# Minibinder variants against an Alistipes glycosyltransferase family 25 protein

The target was a glycosyltransferase family 25 protein from Alistipes, possibly a single domain of it.

Target sequence: MESTIPVFVLHVKQGYEDRARHMERTLAAHGIVFEYMLDGDMTELTPELQQRFFGSAGTPTPHKSCAAKHLLTYEKIVRENIPYALIFEDDMFITKQFDRTFDLALREMMQRHGESEPFLVGFEATCMGFVPRSQRVKGQVAYPGRFLQCLGCYLVNKAFAQAILTAAETEKCTRPVDLWINEFQHKTDDSGKGLFHLYWSHPVVAVQGSHMGKFTSSIGNPVRFPLKNLRRSLTFFYKKILYFFR

Starting binder: GFFREVRRLYEAIIAIIDSDDYDDASTREVKRLLRQLARVIMREMRRKGISQGMIDAVESQTDYFIAFLDL

Predicted starting complex, target first:
Amino acid sequence: MESTIPVFVLHVKQGYEDRARHMERTLAAHGIVFEYMLDGDMTELTPELQQRFFGSAGTPTPHKSCAAKHLLTYEKIVRENIPYALIFEDDMFITKQFDRTFDLALREMMQRHGESEPFLVGFEATCMGFVPRSQRVKGQVAYPGRFLQCLGCYLVNKAFAQAILTAAETEKCTRPVDLWINEFQHKTDDSGKGLFHLYWSHPVVAVQGSHMGKFTSSIGNPVRFPLKNLRRSLTFFYKKILYFFR
Amino acid sequence: GFFREVRRLYEAIIAIIDSDDYDDASTREVKRLLRQLARVIMREMRRKGISQGMIDAVESQTDYFIAFLDL
Repeated sequence: MESTIPVFVLHVKQGYEDRARHMERTLAAHGIVFEYMLDGDMTELTPELQQRFFGSAGTPTPHKSCAAKHLLTYEKIVRENIPYALIFEDDMFITKQFDRTFDLALREMMQRHGESEPFLVGFEATCMGFVPRSQRVKGQVAYPGRFLQCLGCYLVNKAFAQAILTAAETEKCTRPVDLWINEFQHKTDDSGKGLFHLYWSHPVVAVQGSHMGKFTSSIGNPVRFPLKNLRRSLTFFYKKILYFFR
Repeated sequence: GFFREVRRLYEAIIAIIDSDDYDDASTREVKRLLRQLARVIMREMRRKGISQGMIDAVESQTDYFIAFLDL
């Protein structure tokens, strides 16, 4: 990765050292320098913090902790005047195509929107989002997305971070953070525009580790680890197709 | 017919995945077969008048499988 923008990894202070080792190894292999975002653990979700982001205090949950870590990262982006940032959750795997895809996406976003027009580019493979073949353009990687799903690996500008934090003052995050952010692309400001421009990358270049199984179990045969999960998922898909067409 | 072609493609993919000599050429062939499988399924869905949302879901699932192979 030749671009030198800030990179943040959302992480938990204790109990997930395998994820830390994984992210450190993975990002170092790609030449990516990053900073951990550690604030917002479940044990740190004070009534005051919960009231500020969620509009009510209650039992801390993993969803609240995840949302808090994203929102605190947006506060840092705005506070430190960071024009563009790449954000990872701590369980992401990235493909051989990540570096090229990211560098092209950043160039496309700088050219289209700069620092002042809010945008989000999602790089994570999901079951629900894709770029139709008819829309693909040679040499282009960022395409208008219809909805946001998952926040495991994404690029934003400061304008996006500010727009979300401003919206959060009046519309508290009472849903999973990705669904909550997604609602704002459908809302219009006074000019009839949504709060930010949503993009999906093609190719998709990041995969959530919960879909990959244990991180350490793949050390001895890394190529075969994804194949085991693929095999299982493919067999399930095949059986669903047969049942559907009966 | 449709079921025979889907079975053939599925079994071909599984045979490659289960192979003791899996290599980079195997990955390229699995991707090719996955795309072919998706095309067969989506074509049948279109023929039967199944919603575009379901057709899009098949393509999305295929892209997801291909992302696993690029890790």

All structures and outcomes here were predicted computationally, and none was checked by experiment.

## Lysine 48 to proline and alanine 67 to arginine

In the starting design, the first running best, Lys48 in helix 2 lay against the target's Phe245. Ala67 in helix 3 grazed target residues Thr95, Ala125, Val204 and Val207. Compared with the running best, the binder carrying both mutations showed a predicted loss of affinity and was dropped.

Neither new residue held a steady target contact, and the binder shifted position. Proline may have disturbed helix 2, or arginine may have been too large and charged for its mostly nonpolar surroundings.

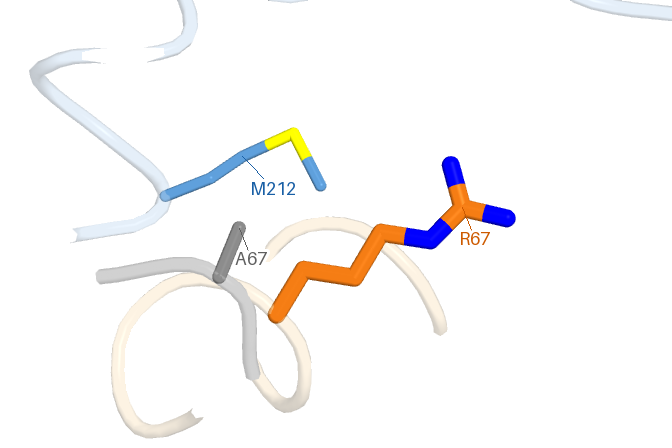
Alanine 67 to arginine near the target's Met212, with the old binder overlaid on the new pose (old side chain gray, new one orange, target residues blue). Only one of the repeated predictions is pictured each time, with dashes for its possible hydrogen bonds; the description keeps to bonds found in a majority of the models.

## Phenylalanine 2 to leucine

Phe2, in binder helix 1, rested on the target's Phe245. Upon its mutation to leucine, the complex was predicted to form less readily, so phenylalanine stayed.

Leu2 still reached Phe245. A flat aromatic ring probably suited that partner better than a smaller, branched side chain.

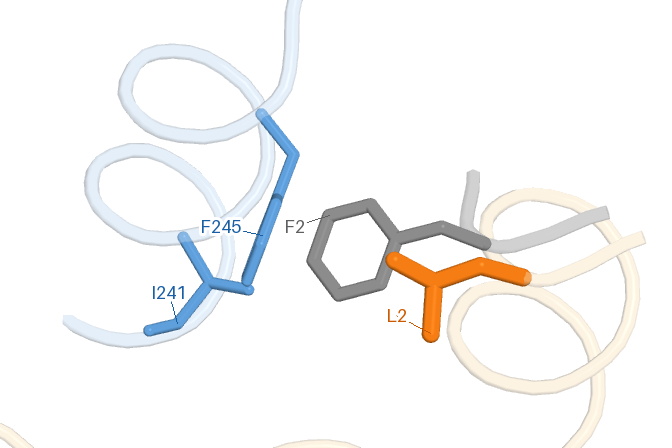
Phenylalanine 2 to leucine, with the target's Ile241 and Phe245.

## Alanine 67 to methionine and leucine 71 to isoleucine

Ala67 made only glancing contacts, while the binder's terminal Leu71 sat against target residues Phe93, Ile94, Val207 and Met212. This variant was expected to bind on par with the running best and was not kept.

Met67 settled against the target's Thr95, Ala125, Val204 and Val207, while Ile71 retained only Phe93 and Met212. A gain at one position may have offset a loss at the other, or neither may have mattered much.

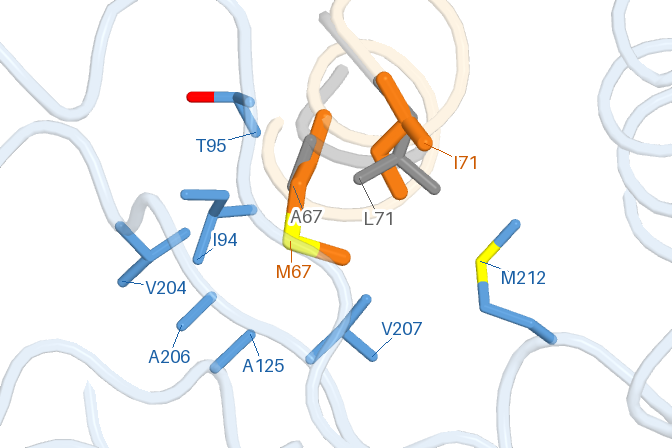
Alanine 67 to methionine and leucine 71 to isoleucine, with target residues including Ile94, Thr95, Val204, Val207 and Met212.

## Tyrosine 64 to proline and leucine 69 to valine

In binder helix 3, Tyr64 touched the target's Ala125, Thr126 and His211, hydrogen-bonding to the histidine. Leu69 touched target Leu230. Following these mutations, the binder was predicted to bind more weakly, and both were discarded.

The complex could not be modelled reliably, leaving no new contacts to interpret. Proline, which removes the ring and tends to break helices, was a plausible cause, but valine's share remained unknown.

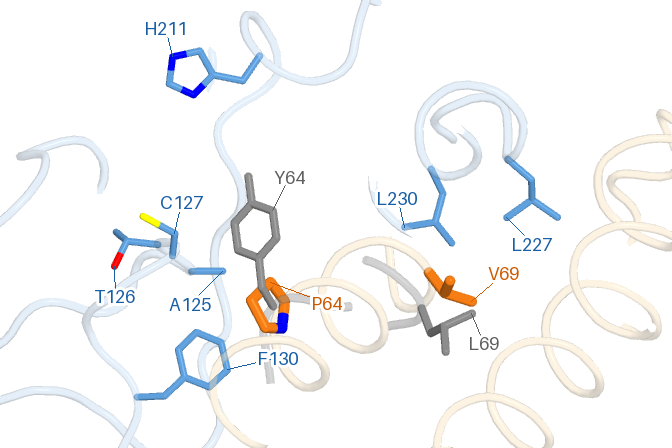
Tyrosine 64 to proline and leucine 69 to valine, with target residues including Ala125, Thr126, His211 and Leu230.

## Methionine 42 to lysine and phenylalanine 68 to leucine

Met42 in binder helix 2 had no lasting target contact. Phe68 in helix 3 leaned on the target's Val207, His211 and Met212. Relative to the running best, this variant showed a large predicted gain in affinity and became the new running best.

Leu68 contacted target Met212, Asn229 and Leu230, and the binder's Tyr64 now reached Val207. Lys42 lay near the target's Arg133, a normally unfavorable pairing of positive charges. The smaller leucine may have let helix 3 seat better, although neither mutation was tested alone.

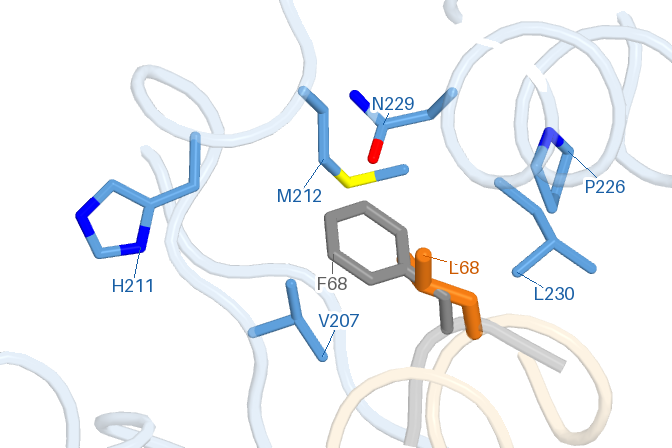
Phenylalanine 68 to leucine, with target residues including Val207, His211, Met212, Asn229 and Leu230.

## Phenylalanine 3 to glutamine

Phe3 in binder helix 1 covered the target's Leu242 and Phe245. With glutamine there, the modelled complex formed about as readily, and the running best stood.

Gln3 kept the Leu242 contact and hydrogen-bonded to the backbone of Phe245, perhaps compensating for the lost ring.

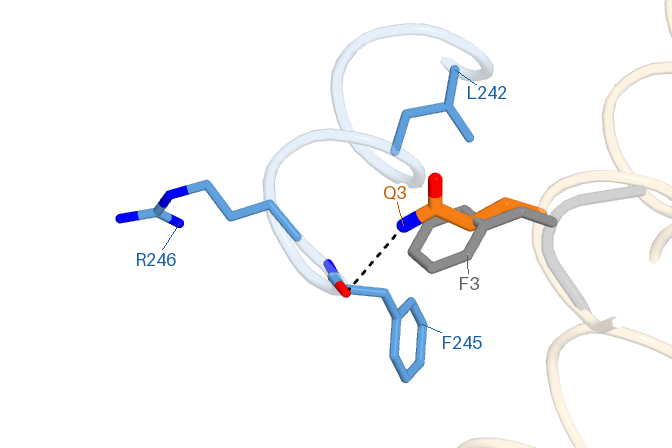
Phenylalanine 3 to glutamine, with the target's Leu242, Phe245 and Arg246.

## Phenylalanine 3 to proline and aspartate 63 to threonine

Phe3 still lay on the target's Leu242 and Phe245, while Asp63 in helix 3 skimmed target Phe130, Arg136, His202 and Val204. The variant was expected to bind more weakly than the running best and was set aside.

Pro3 had no consistent target contact, and Thr63 only brushed Phe130 and Val204. Unlike glutamine, proline offered nothing in place of the ring, though removing a negative charge near Arg136 could also have contributed.

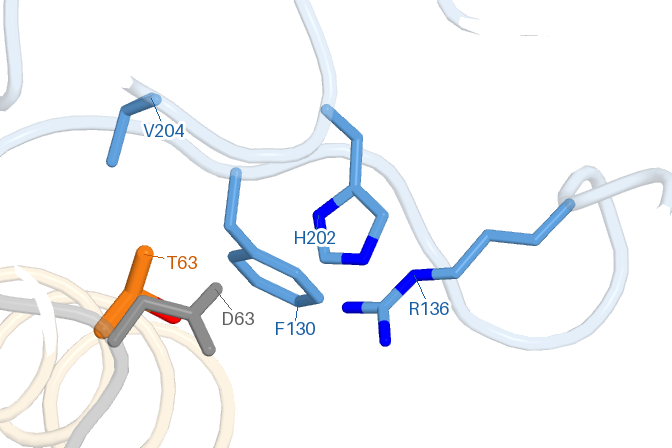
Aspartate 63 to threonine, with the target's Phe130, Arg136, His202 and Val204.

## Serine 60 to phenylalanine and leucine 68 to tryptophan

Ser60 in binder helix 3 touched the target's Cys127 and hydrogen-bonded to the backbone of Met128 and Gly129. Leu68 met target Met212, Asn229 and Leu230. After both mutations, the binder was predicted to bind much more weakly, and neither was retained.

Phe60 contacted the target's Ala125, Gly129 and Phe130 without the hydrogen bonds. Trp68 spread across target Val207, His211, Asn229, Leu230 and Ser233. Binder Glu59 lost its contact with Phe130, though it and Asp63 gained salt bridges to target Arg136. Despite these additions, one or both rings probably took up too much room for helix 3 to sit well.

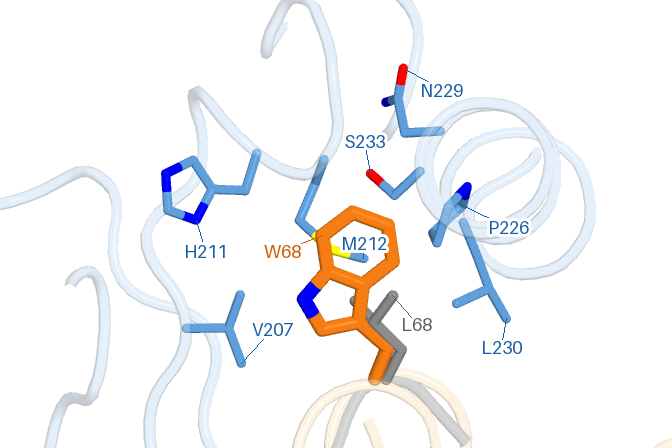
Leucine 68 to tryptophan, with target residues including Val207, His211, Asn229, Leu230 and Ser233.

## Isoleucine 50 to leucine

Ile50, in the loop after binder helix 2, nestled against the target's Phe244 and Phe245. Compared with the running best, the leucine variant showed essentially no change in predicted affinity, so isoleucine remained.

Leu50 touched the same rings, suggesting that hydrophobic bulk mattered more here than branching.

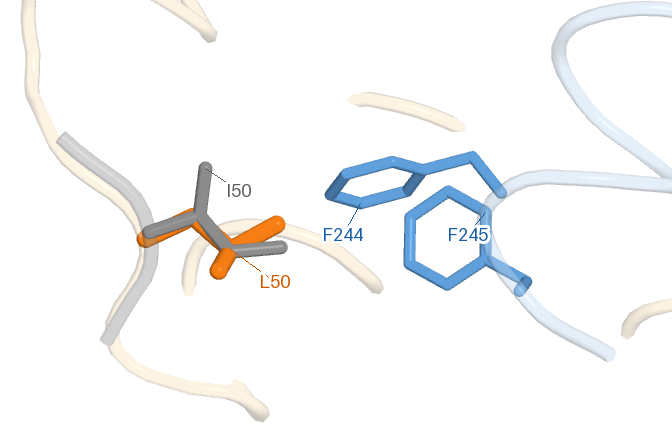
Isoleucine 50 to leucine, with the target's Phe244 and Phe245.

## Leucine 69 to serine

Leu69, near the end of binder helix 3, rested against the target's Leu230. Upon mutation to serine, the complex was predicted to form more readily, and this variant became the running best.

Ser69 made only faint contact with Leu230. Elsewhere, binder Asp70 gained a hydrogen bond to the backbone of target Lys96, binder Asp24 formed a salt bridge with that lysine, and binder Ser19 made a backbone hydrogen bond with target Arg224. A small polar residue may have given the binder's tail room to settle, making the benefit indirect.

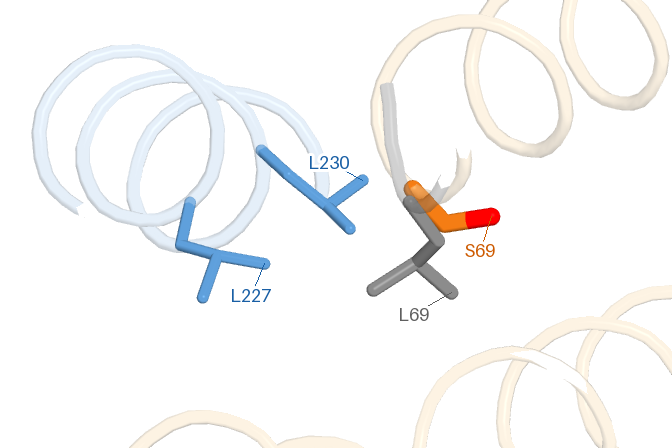
Leucine 69 to serine, with the target's Leu227 and Leu230.

## Glutamate 59 to methionine

Glu59 in binder helix 3 lay along the target's Phe130 and formed a salt bridge with Arg133. The methionine variant was expected to bind far more weakly than the running best, so glutamate was kept.

Met59 touched Arg133 but could not pair with its charge, and it left Phe130. The binder's Asp56 also lost Phe130, and Ser60 no longer rested on target Cys127. The salt bridge probably anchored this stretch of helix to the target loop.

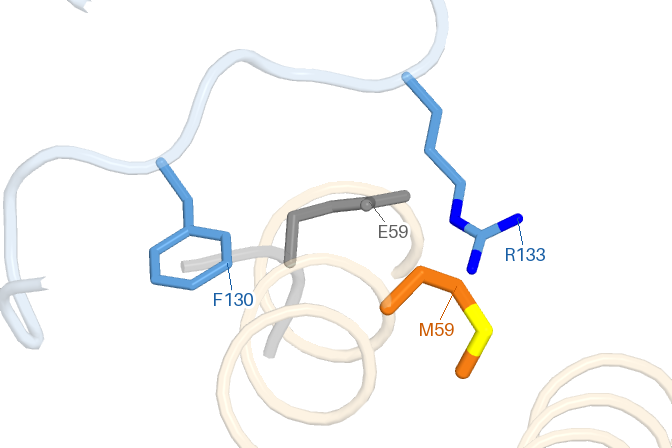
Glutamate 59 to methionine, with the target's Phe130 and Arg133.

## Leucine 71 to isoleucine

In the running best, Leu71 contacted the target's Phe93, Ile94, Thr95, Val207, Met212 and Pro226. Following mutation to isoleucine, the binder was predicted to bind more strongly and took over as the running best.

Ile71 kept Phe93, Thr95, Val207 and Pro226 but gave up Ile94 and Met212, and the recently gained bonds from binder Ser19 and Asp24 disappeared. The contacts did not explain the improvement. This mutation had brought no net gain alongside Met67 in the starting design, so its value may have depended on its neighbors.

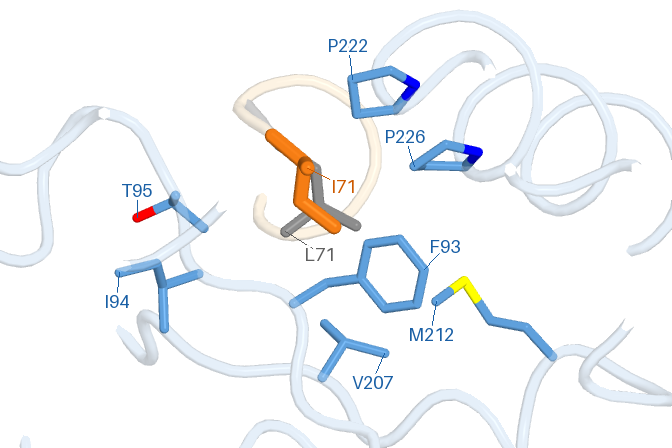
Leucine 71 to isoleucine, with target residues including Phe93, Ile94, Thr95, Val207, Met212 and Pro226.

## Lysine 42 to arginine

The binder's Lys42 sat close to the target's Arg133. Against the running best, the binder carrying arginine showed about the same predicted affinity and was not adopted.

Arg42 left a positive charge beside Arg133, which likely explained why so little changed.

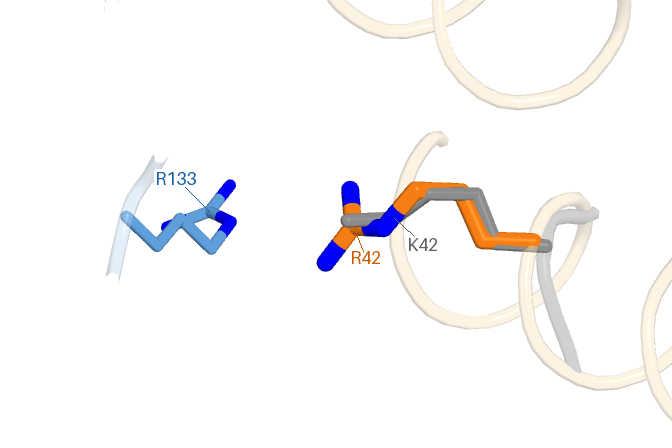
Lysine 42 to arginine, with the target's Arg133.

## Aspartate 56 to asparagine

Asp56 in binder helix 3 touched the target's Phe130. With asparagine in its place, the complex was computed to form about as readily, and aspartate stayed.

Asn56, similar in shape, preserved the contact, so the negative charge appeared dispensable here.

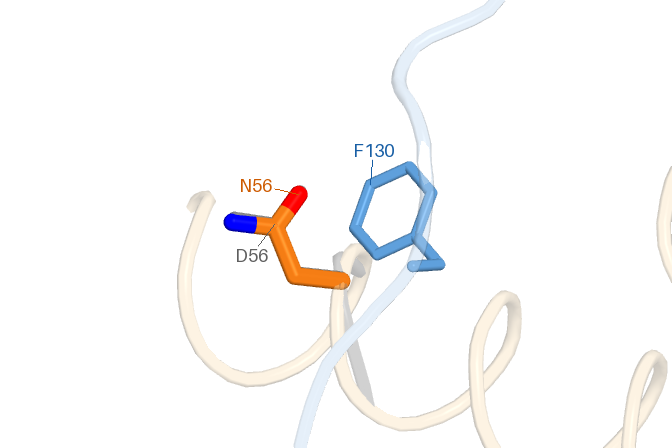
Aspartate 56 to asparagine, with the target's Phe130.

## Serine 60 to alanine

The binder's Ser60 fitted against target Cys127, Gly129 and Phe130 and hydrogen-bonded to the Cys127 backbone. The alanine variant was expected to bind on par with the running best, which was left unchanged.

Ala60 kept Cys127 and Gly129 but lost Phe130 and the hydrogen bond. Together with the earlier variant containing Phe60, this suggested that small size mattered more than the hydroxyl.

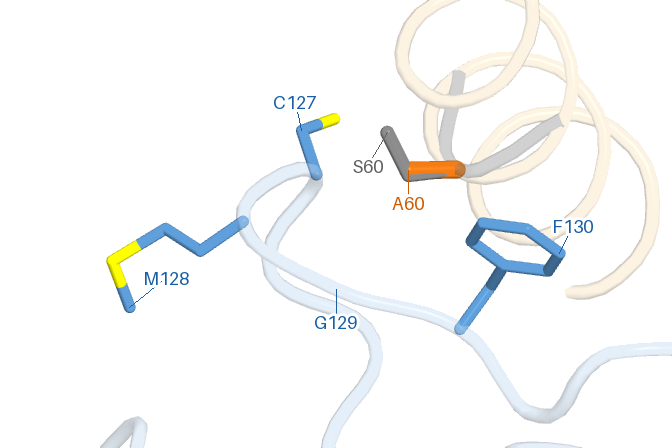
Serine 60 to alanine, with the target's Cys127, Met128, Gly129 and Phe130.

## The final design

The best design overall carried methionine 42 to lysine, phenylalanine 68 to leucine, leucine 69 to serine and leucine 71 to isoleucine. It was predicted to bind far better than the starting design, with a confidently modelled interface.

Final binder: GFFREVRRLYEAIIAIIDSDDYDDASTREVKRLLRQLARVIKREMRRKGISQGMIDAVESQTDYFIALSDI

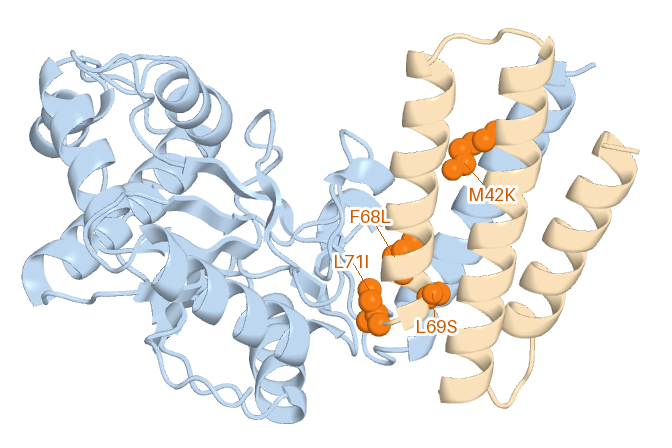
The final complex, with the target in pale blue, the binder in pale orange and side chains that differ from the start as orange spheres.

## What the predictions favored

Much of the modelled interface was hydrophobic and followed the target from Leu227 to Phe245. Binder Val6, Tyr10, Ile13, Ile14, Ile17, Ile41 and Phe65 covered this surface, and Asp18 paired with target Arg231, though none of these was varied. Around target Phe244 and Phe245, the predictions favored an aromatic ring at binder position 2, accepted phenylalanine or glutamine at 3, and accepted isoleucine or leucine at 50.

Along the target loop from Cys127 to Phe130, they favored a negative charge at binder position 59 to pair with nearby Arg133, and a small residue at 60. The charge at 56 was optional, and lysine and arginine were interchangeable at 42. Near target Val207, Met212 and Leu230, the preferred combination kept binder Tyr64 and placed leucine at 68, serine at 69 and isoleucine at 71.

The predictions argued against removing the Glu59 salt bridge or placing bulky rings at 60 and 68 together. Every variant that put proline in a helix also ranked lower, although each carried a second mutation. Added contacts alone were a poor guide, since trimming a side chain sometimes improved predicted binding.